# Shaping a minibinder for an aminoglycoside phosphotransferase

The target was a Streptomyces aminoglycoside phosphotransferase, or possibly one domain of it: MRWDDLPLAARRAVEERAGQVRELEPTSSRLLAATVRTATSTVFVKGAPDDYLQVHTHNREAAVNAWLPMASPRLNWRVRTGGWDLLGYDHIDGHPADLTPGSPDLPLAARALEEVRDTPRPDVKLRHAEDRWGSWTRGGDPQLLAGDTLLHTTLAPDDILVDARAHLVGWSQATVGAAWIDPAVLILRLMDAGHTAYDADLWAREQFPAWAGAPRVAVGVFSEANSRVWNAIAEDEPARRMARAAGEWVRYWRS

The starting design was a 90-residue minibinder: MSKAIREILNKDIDDTFEALVYLLIEYDVIKEDDGLLYLFVLQRIFKKVKEKNPSMSIKELLEQTIKEFFKFLEELFGNSEAFQKFMKEV

Folding the sequences together gives this model.
Amino acid sequence: MRWDDLPLAARRAVEERAGQVRELEPTSSRLLAATVRTATSTVFVKGAPDDYLQVHTHNREAAVNAWLPMASPRLNWRVRTGGWDLLGYDHIDGHPADLTPGSPDLPLAARALEEVRDTPRPDVKLRHAEDRWGSWTRGGDPQLLAGDTLLHTTLAPDDILVDARAHLVGWSQATVGAAWIDPAVLILRLMDAGHTAYDADLWAREQFPAWAGAPRVAVGVFSEANSRVWNAIAEDEPARRMARAAGEWVRYWRS
Amino acid sequence: MSKAIREILNKDIDDTFEALVYLLIEYDVIKEDDGLLYLFVLQRIFKKVKEKNPSMSIKELLEQTIKEFFKFLEELFGNSEAFQKFMKEV
């Protein structure tokens, strides 16, 4: 998405809040997701058309931000104009997390997730894990996924920005549920990055007390439901890789 | 095929899928928060149908995609009163 593709009203709204735009450095090709440089500041701007299903993700991301720990950048403003919904954040000057085996980013990512787990449940409308995955359990009890823990639930490498510490971004799917769910999600990202299921499980048990103590049946119910979700949406190669990782994890967990 | 589905099929591909997802939300088959997920499922089914049937017209591809999508929904929601009402009326 390029600056000139935005309606004039949306461009003016960004400049009213951030200052005259001098440089715009996009990080996504589909929606507005860009580092915006002005004379006095650098900000990160997210935007989407506001007339359909996407608005629910923006509403959720905006509502949860005030409750997020210091691992997450502050949302400074939101504006709806010109048929767009725009979010302005503090800029994080870091790299996407390297989740490959042995990476120094791994312990940093773990600390950021633990900071989220320690965060009190936000008093805003969020998704519930038992509702999100409940239709996909095929006989498993969705209530096993319930809990009061704030969860990111996506944890793609691009959602974890690393400088001297890890920062979590991309809270569009913020959820409350069982505390072991984000570790379970991260395990799949580790497997996609080259870890075996065994090595990812072992590492997560060392890093996350909630994972180490997770009920085996509950993890099984989540793992099978999540594998079904990935397989239902696996259209491109990144999604197909995640579907393969999720299936491999199910087989590992059953054994 | 109901009048509602025939009207939806006169739209372009993206509008067809979006209209179908909104209809599912209207009937309480799915929650609004899940709308994007089911839009992605539709897009994936369409891609698979197109790969298996490269000579089908766009309208034929959409009709086949919707049929396969309804079979998929029956696996998730077959015992749901909302889904049973949706399938009866739509």

The site combined hydrophobic patches, around target L53 and across W136, A232 and I233, with charged residues including R60, R127 and E235. The binder laid helix 3 across these patches, flanked by helices 2 and 4, while the loop before helix 3 faced the two target arginines.

Every structure and effect reported here comes from computation, not measurement. Each trial altered the running best, initially the starting design, and all changes refer to binder residues.

## The acidic loop and helix 3

Trial 1 combined D34I, L37W and F77Y. Binder D34 had formed a salt bridge with target R127, while L37 and F77 rested against target W136 and S135, respectively. Introduced into the running best, the changes produced a large loss in predicted binding. The variant could not be placed reliably on the target. Lost charge pairing or crowding by tryptophan could have been responsible.

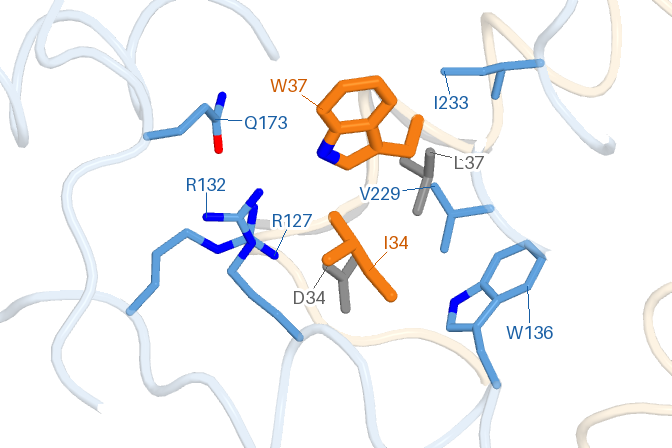
L37W and D34I overlaid on the earlier pose, with old side chains in gray, new ones in orange and target residues, including R127, W136 and I233, in blue. Throughout, dashed lines are the polar contacts of just the one model drawn; some don't hold up in repeat predictions, and the text doesn't count them.

Trial 2 made Y22A, D34E and Q43D. Binder Y22 had leaned on target L53, D34 had paired with target R127, and Q43 had grazed target E235. For this trio, the computed verdict was strongly unfavorable. No dependable pose emerged. Removing an aromatic ring, lengthening the loop's acid or placing a negative charge near target E235 might each have hurt.

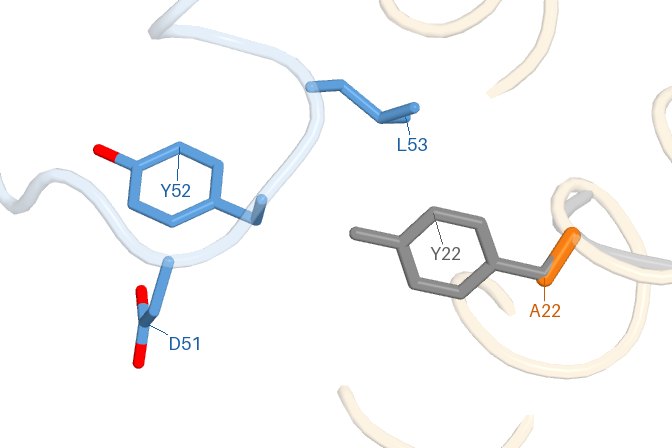
Y22A overlaid on the earlier pose, beside target D51, Y52 and L53.

Trial 3 paired E32K, in the loop against target H56, with F40R, on helix 3 against target I233. Basically, the pair pushed predicted binding upward, and both changes were carried forward. The new side chains kept the same partners, while binder R44 gained packing with target N231 and lost a hydrogen bond to the target's A234 backbone. Extra positive charge may have suited the target's acidic residues, although neither change made a salt bridge here.

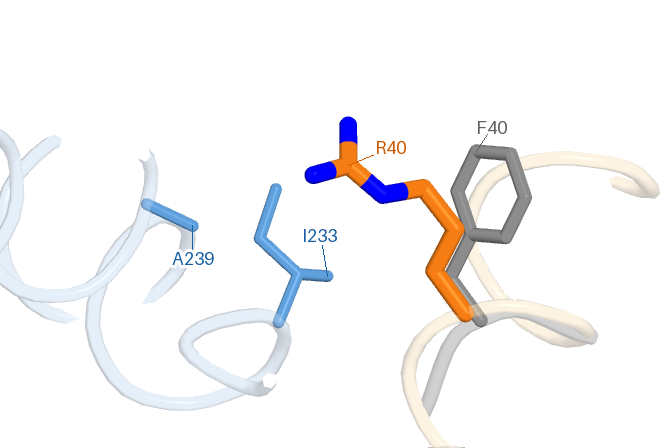
F40R with target I233 and A239.

Trial 4 tested V41F, at a helix 3 valine that sat against target A232. Added to the running best, it caused a steep drop in expected binding. The binder no longer had a convincing placement, suggesting that a phenyl ring was too large for the space the valine filled.

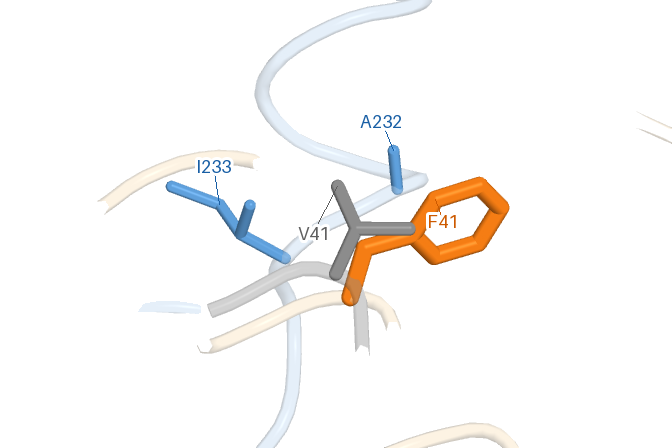
V41F with target A232 and I233.

Trial 5 combined V21L and D34L. The helix 2 valine had only brushed target L53, and the aspartate had bridged to target R127. Looking at the two leucines, the predicted verdict was heavily unfavorable. The binder adopted a different pose, with L21 finding no consistent partner and L34 just reaching target A232. The salt bridge may have helped hold the original orientation.

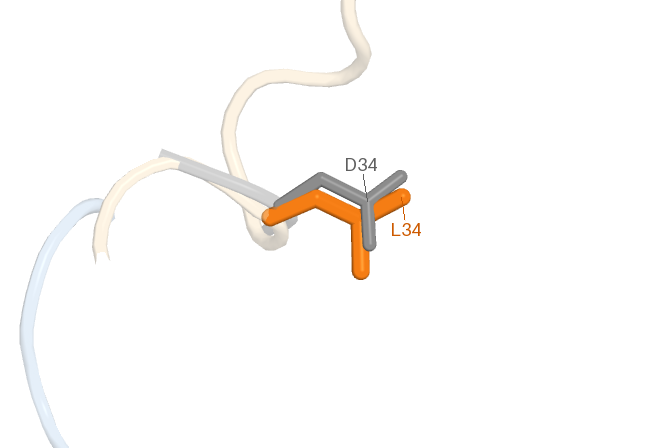
D34L with the old binder overlaid on the new pose and no target residue close enough to draw.

## Helix 4 and the target's acidic edge

Trial 6 made F77H, where helix 4 met target S135. In essence, it moved predicted binding nowhere, and it was not kept. Histidine made only glancing contact with the serine, and binder Y38 and R44 lost their packing on target W136 and N231, respectively. These contacts apparently contributed little.

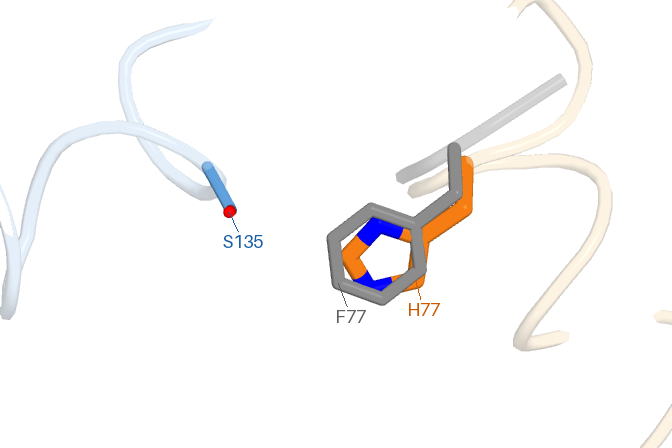
F77H beside target S135.

Trial 7 tried Q43R, at the glutamine that skimmed target E235. Placed in the running best, it produced a gain in modelled binding and was retained. Both R43 and binder R40 now formed salt bridges with target E235. That pairing probably outweighed the new arginine's proximity to the positive target R30 and the loss of a bridge between binder K31 and target D131.

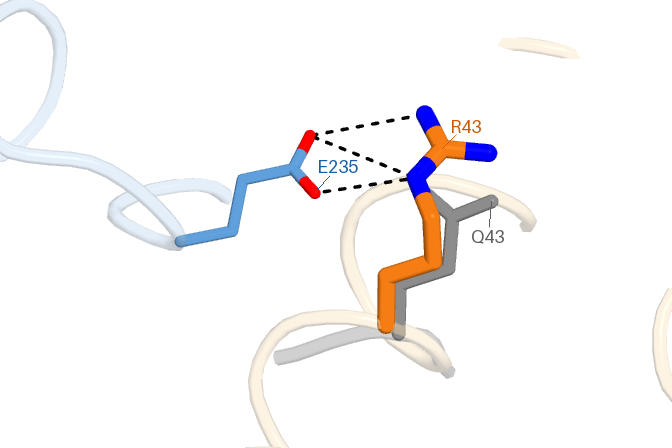
Q43R beside target E235.

Trial 8 made F72L, at a helix 4 ring lying against target W136 and A232. Here the computed verdict was neutral, and phenylalanine stayed. Of those two partners, leucine kept only W136. Elsewhere, binder K31 regained its bridge to target D131, while binder D14 lost one to target R30. A smaller hydrophobic side chain seemed sufficient.

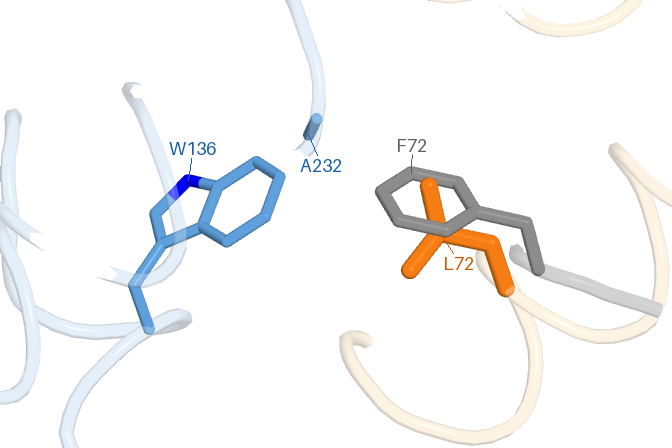
F72L with target W136 and A232.

## The loop and its surrounding polar contacts

Trial 9 combined M1W, K31P and E51K. Binder M1 and E51 had no lasting target contacts, and K31 lightly touched target D131. Together, the changes pushed expected binding upward, and all three joined the running best. Binder P31 grazed target R127, while W1 and K51 still lacked steady partners. Elsewhere, binder R40 gained a salt bridge to target D236, and binder E18 and R44 gained hydrogen bonds to target Y52 and the A232 backbone, respectively. Proline may have stiffened the loop helpfully, but no change was isolated.

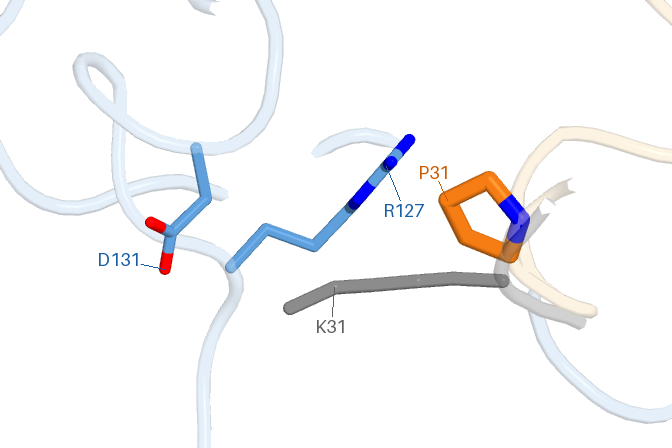
K31P with target R127 and D131.

Trial 10 made D14E, D33N and R40W. All three old residues formed salt bridges: D14 with target R30, D33 with target R60, and R40 with target E235 and D236. Introduced into the running best, the set produced a large predicted loss in binding. Those bridges vanished, as did the ones from binder R43 and K47 to target E235. Asparagine still hydrogen-bonded to target R60, and tryptophan lay against target I233 and E235, but such contacts apparently could not replace the charged network.

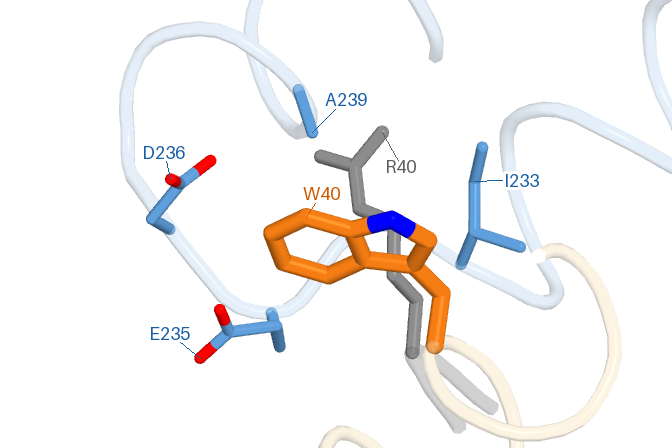
R40W among target I233, E235, D236 and A239.

Trial 11 tested L36E, at a leucine nestled against target Y52, L53 and Q54. Looking at this change, the modelled verdict was neutral, so leucine remained. Glutamate gave up target L53 but hydrogen-bonded to target Y52 and made a backbone hydrogen bond with target Q54. Binder E18 meanwhile lost its hold on target Y52. The gains and losses plausibly cancelled.

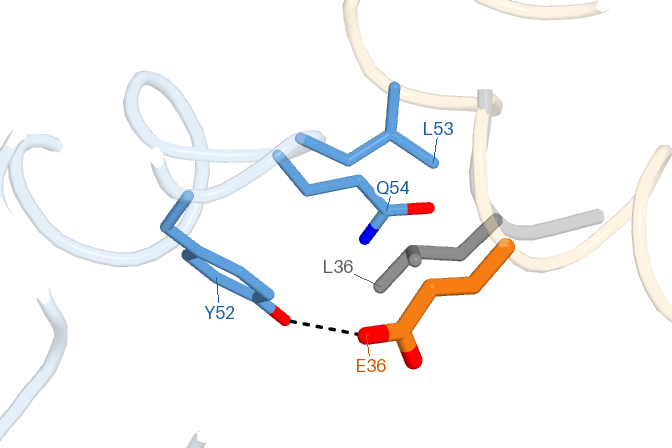
L36E with target Y52, L53 and Q54.

Trial 12 made D34Q alone, at the aspartate paired with target R127. Simply put, it pushed predicted binding downward. Glutamine still touched that arginine but could not form a salt bridge, and the links from binder E18 and R40 to target Y52 and D236, respectively, also weakened. This was the cleanest hint that negative charge mattered at position 34. Glutamate had preserved that charge in trial 2, where its length or the accompanying changes could explain the loss.

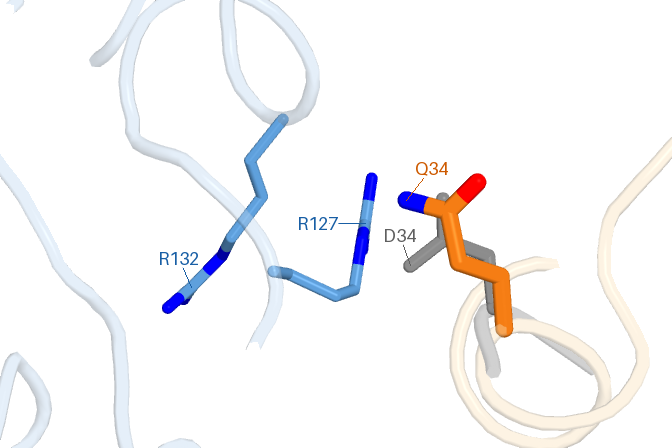
D34Q with target R127 and R132.

Trial 13 tried D33E, at the aspartate that bridged to target R60 and rested on target R127. In the running best, it produced no net change in computed binding and was not adopted. Glutamate kept the contact with target R127 but lost the bridge, suggesting that this charge pair was dispensable.

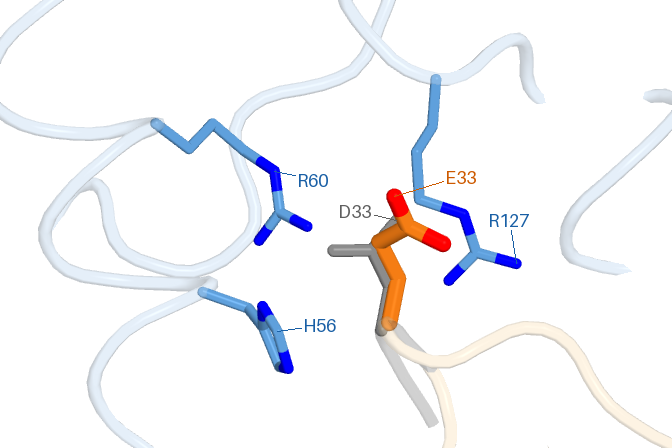
D33E with target H56, R60 and R127.

## Along the face of helix 3

Trial 14 combined E18Q, L39E and R44L. Binder E18 had hydrogen-bonded to target Y52, L39 had lain against target L53, and R44 had hydrogen-bonded to the target backbone at N231 and A232. For these three, the predicted verdict was neutral, and none was kept. The hydrogen bonds disappeared, and binder Q18 and E39 only skimmed target L53. Leucine preserved packing against target A232, A234 and E235, which may have been the main job of position 44.

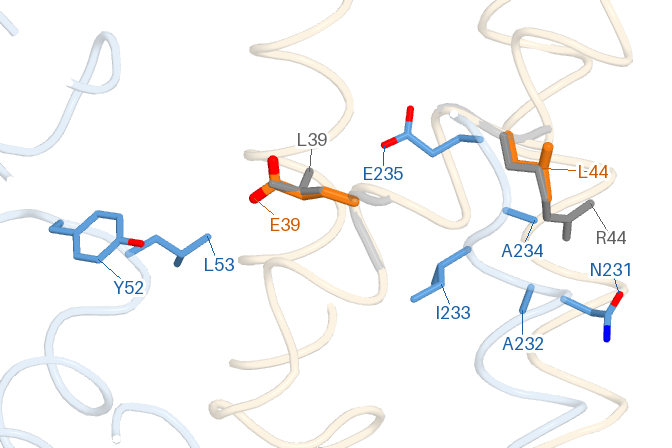
R44L and L39E with target Y52, L53 and the stretch from N231 to E235.

Trial 15 paired V41K with R43H. The valine had sat against target A232, and the arginine had bridged to target E235. Basically, the pair drove expected binding sharply downward. Lysine kept contact with target A232 and hydrogen-bonded to its backbone, while histidine scarcely reached target E235. The missing salt bridge, a long charged side chain in a snug spot, or both could explain the drop.

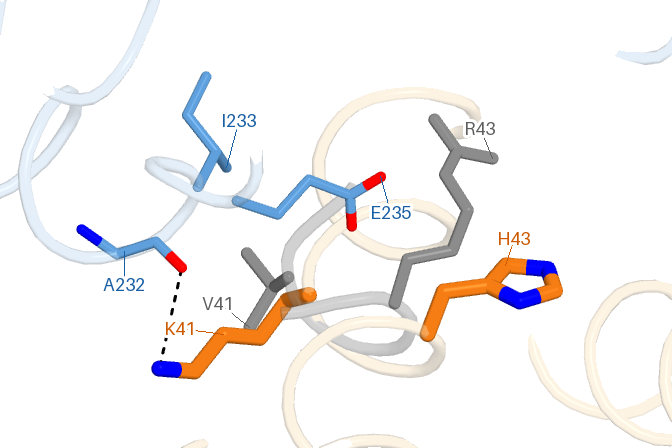
V41K and R43H with target A232, I233 and E235.

## The whole interface

The overall best came from trial 9 and carried M1W, K31P, E32K, F40R, Q43R and E51K. It had a confidently modelled interface and was predicted to bind far better than the start.

Its sequence was: WSKAIREILNKDIDDTFEALVYLLIEYDVIPKDDGLLYLRVLRRIFKKVKKKNPSMSIKELLEQTIKEFFKFLEELFGNSEAFQKFMKEV

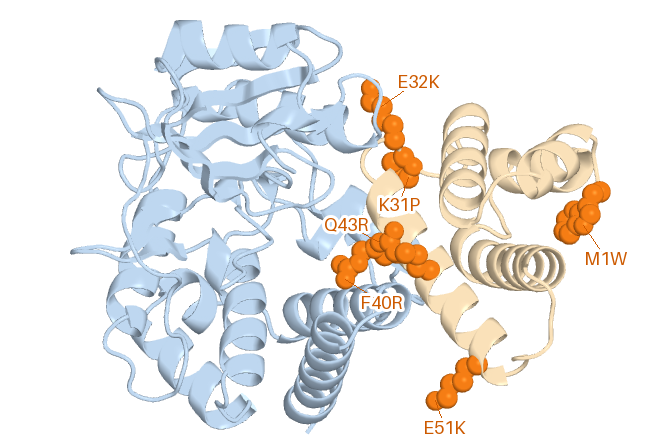
The final complex, with the target in pale blue, the binder in pale orange and side chains that differ from the start as orange spheres.

The predictions favored a binder with complementary charges on either side of a hydrophobic center. On helix 3, positive R40, R43 and K47 met target E235, with R40 also reaching target D236. Arginine at 43 had the most direct support. In the binder's loop, aspartate at 34 paired with target R127, and every variant that replaced it fared worse.

Between those charges, the favored design kept a compact valine at 41 against target A232, with hydrophobic L37, F72 and L76 around target W136, and V21 and Y22 against target L53. Binder positions 33, 36, 72 and 77 each tolerated a single substitution, and 18, 39 and 44 tolerated a joint one, without predicted benefit.

The predictions argued against a bulky side chain at binder position 41 and against neutralizing D34. Less directly, since the evidence came from combined changes, they also discouraged giving up the arginines at 40 and 43.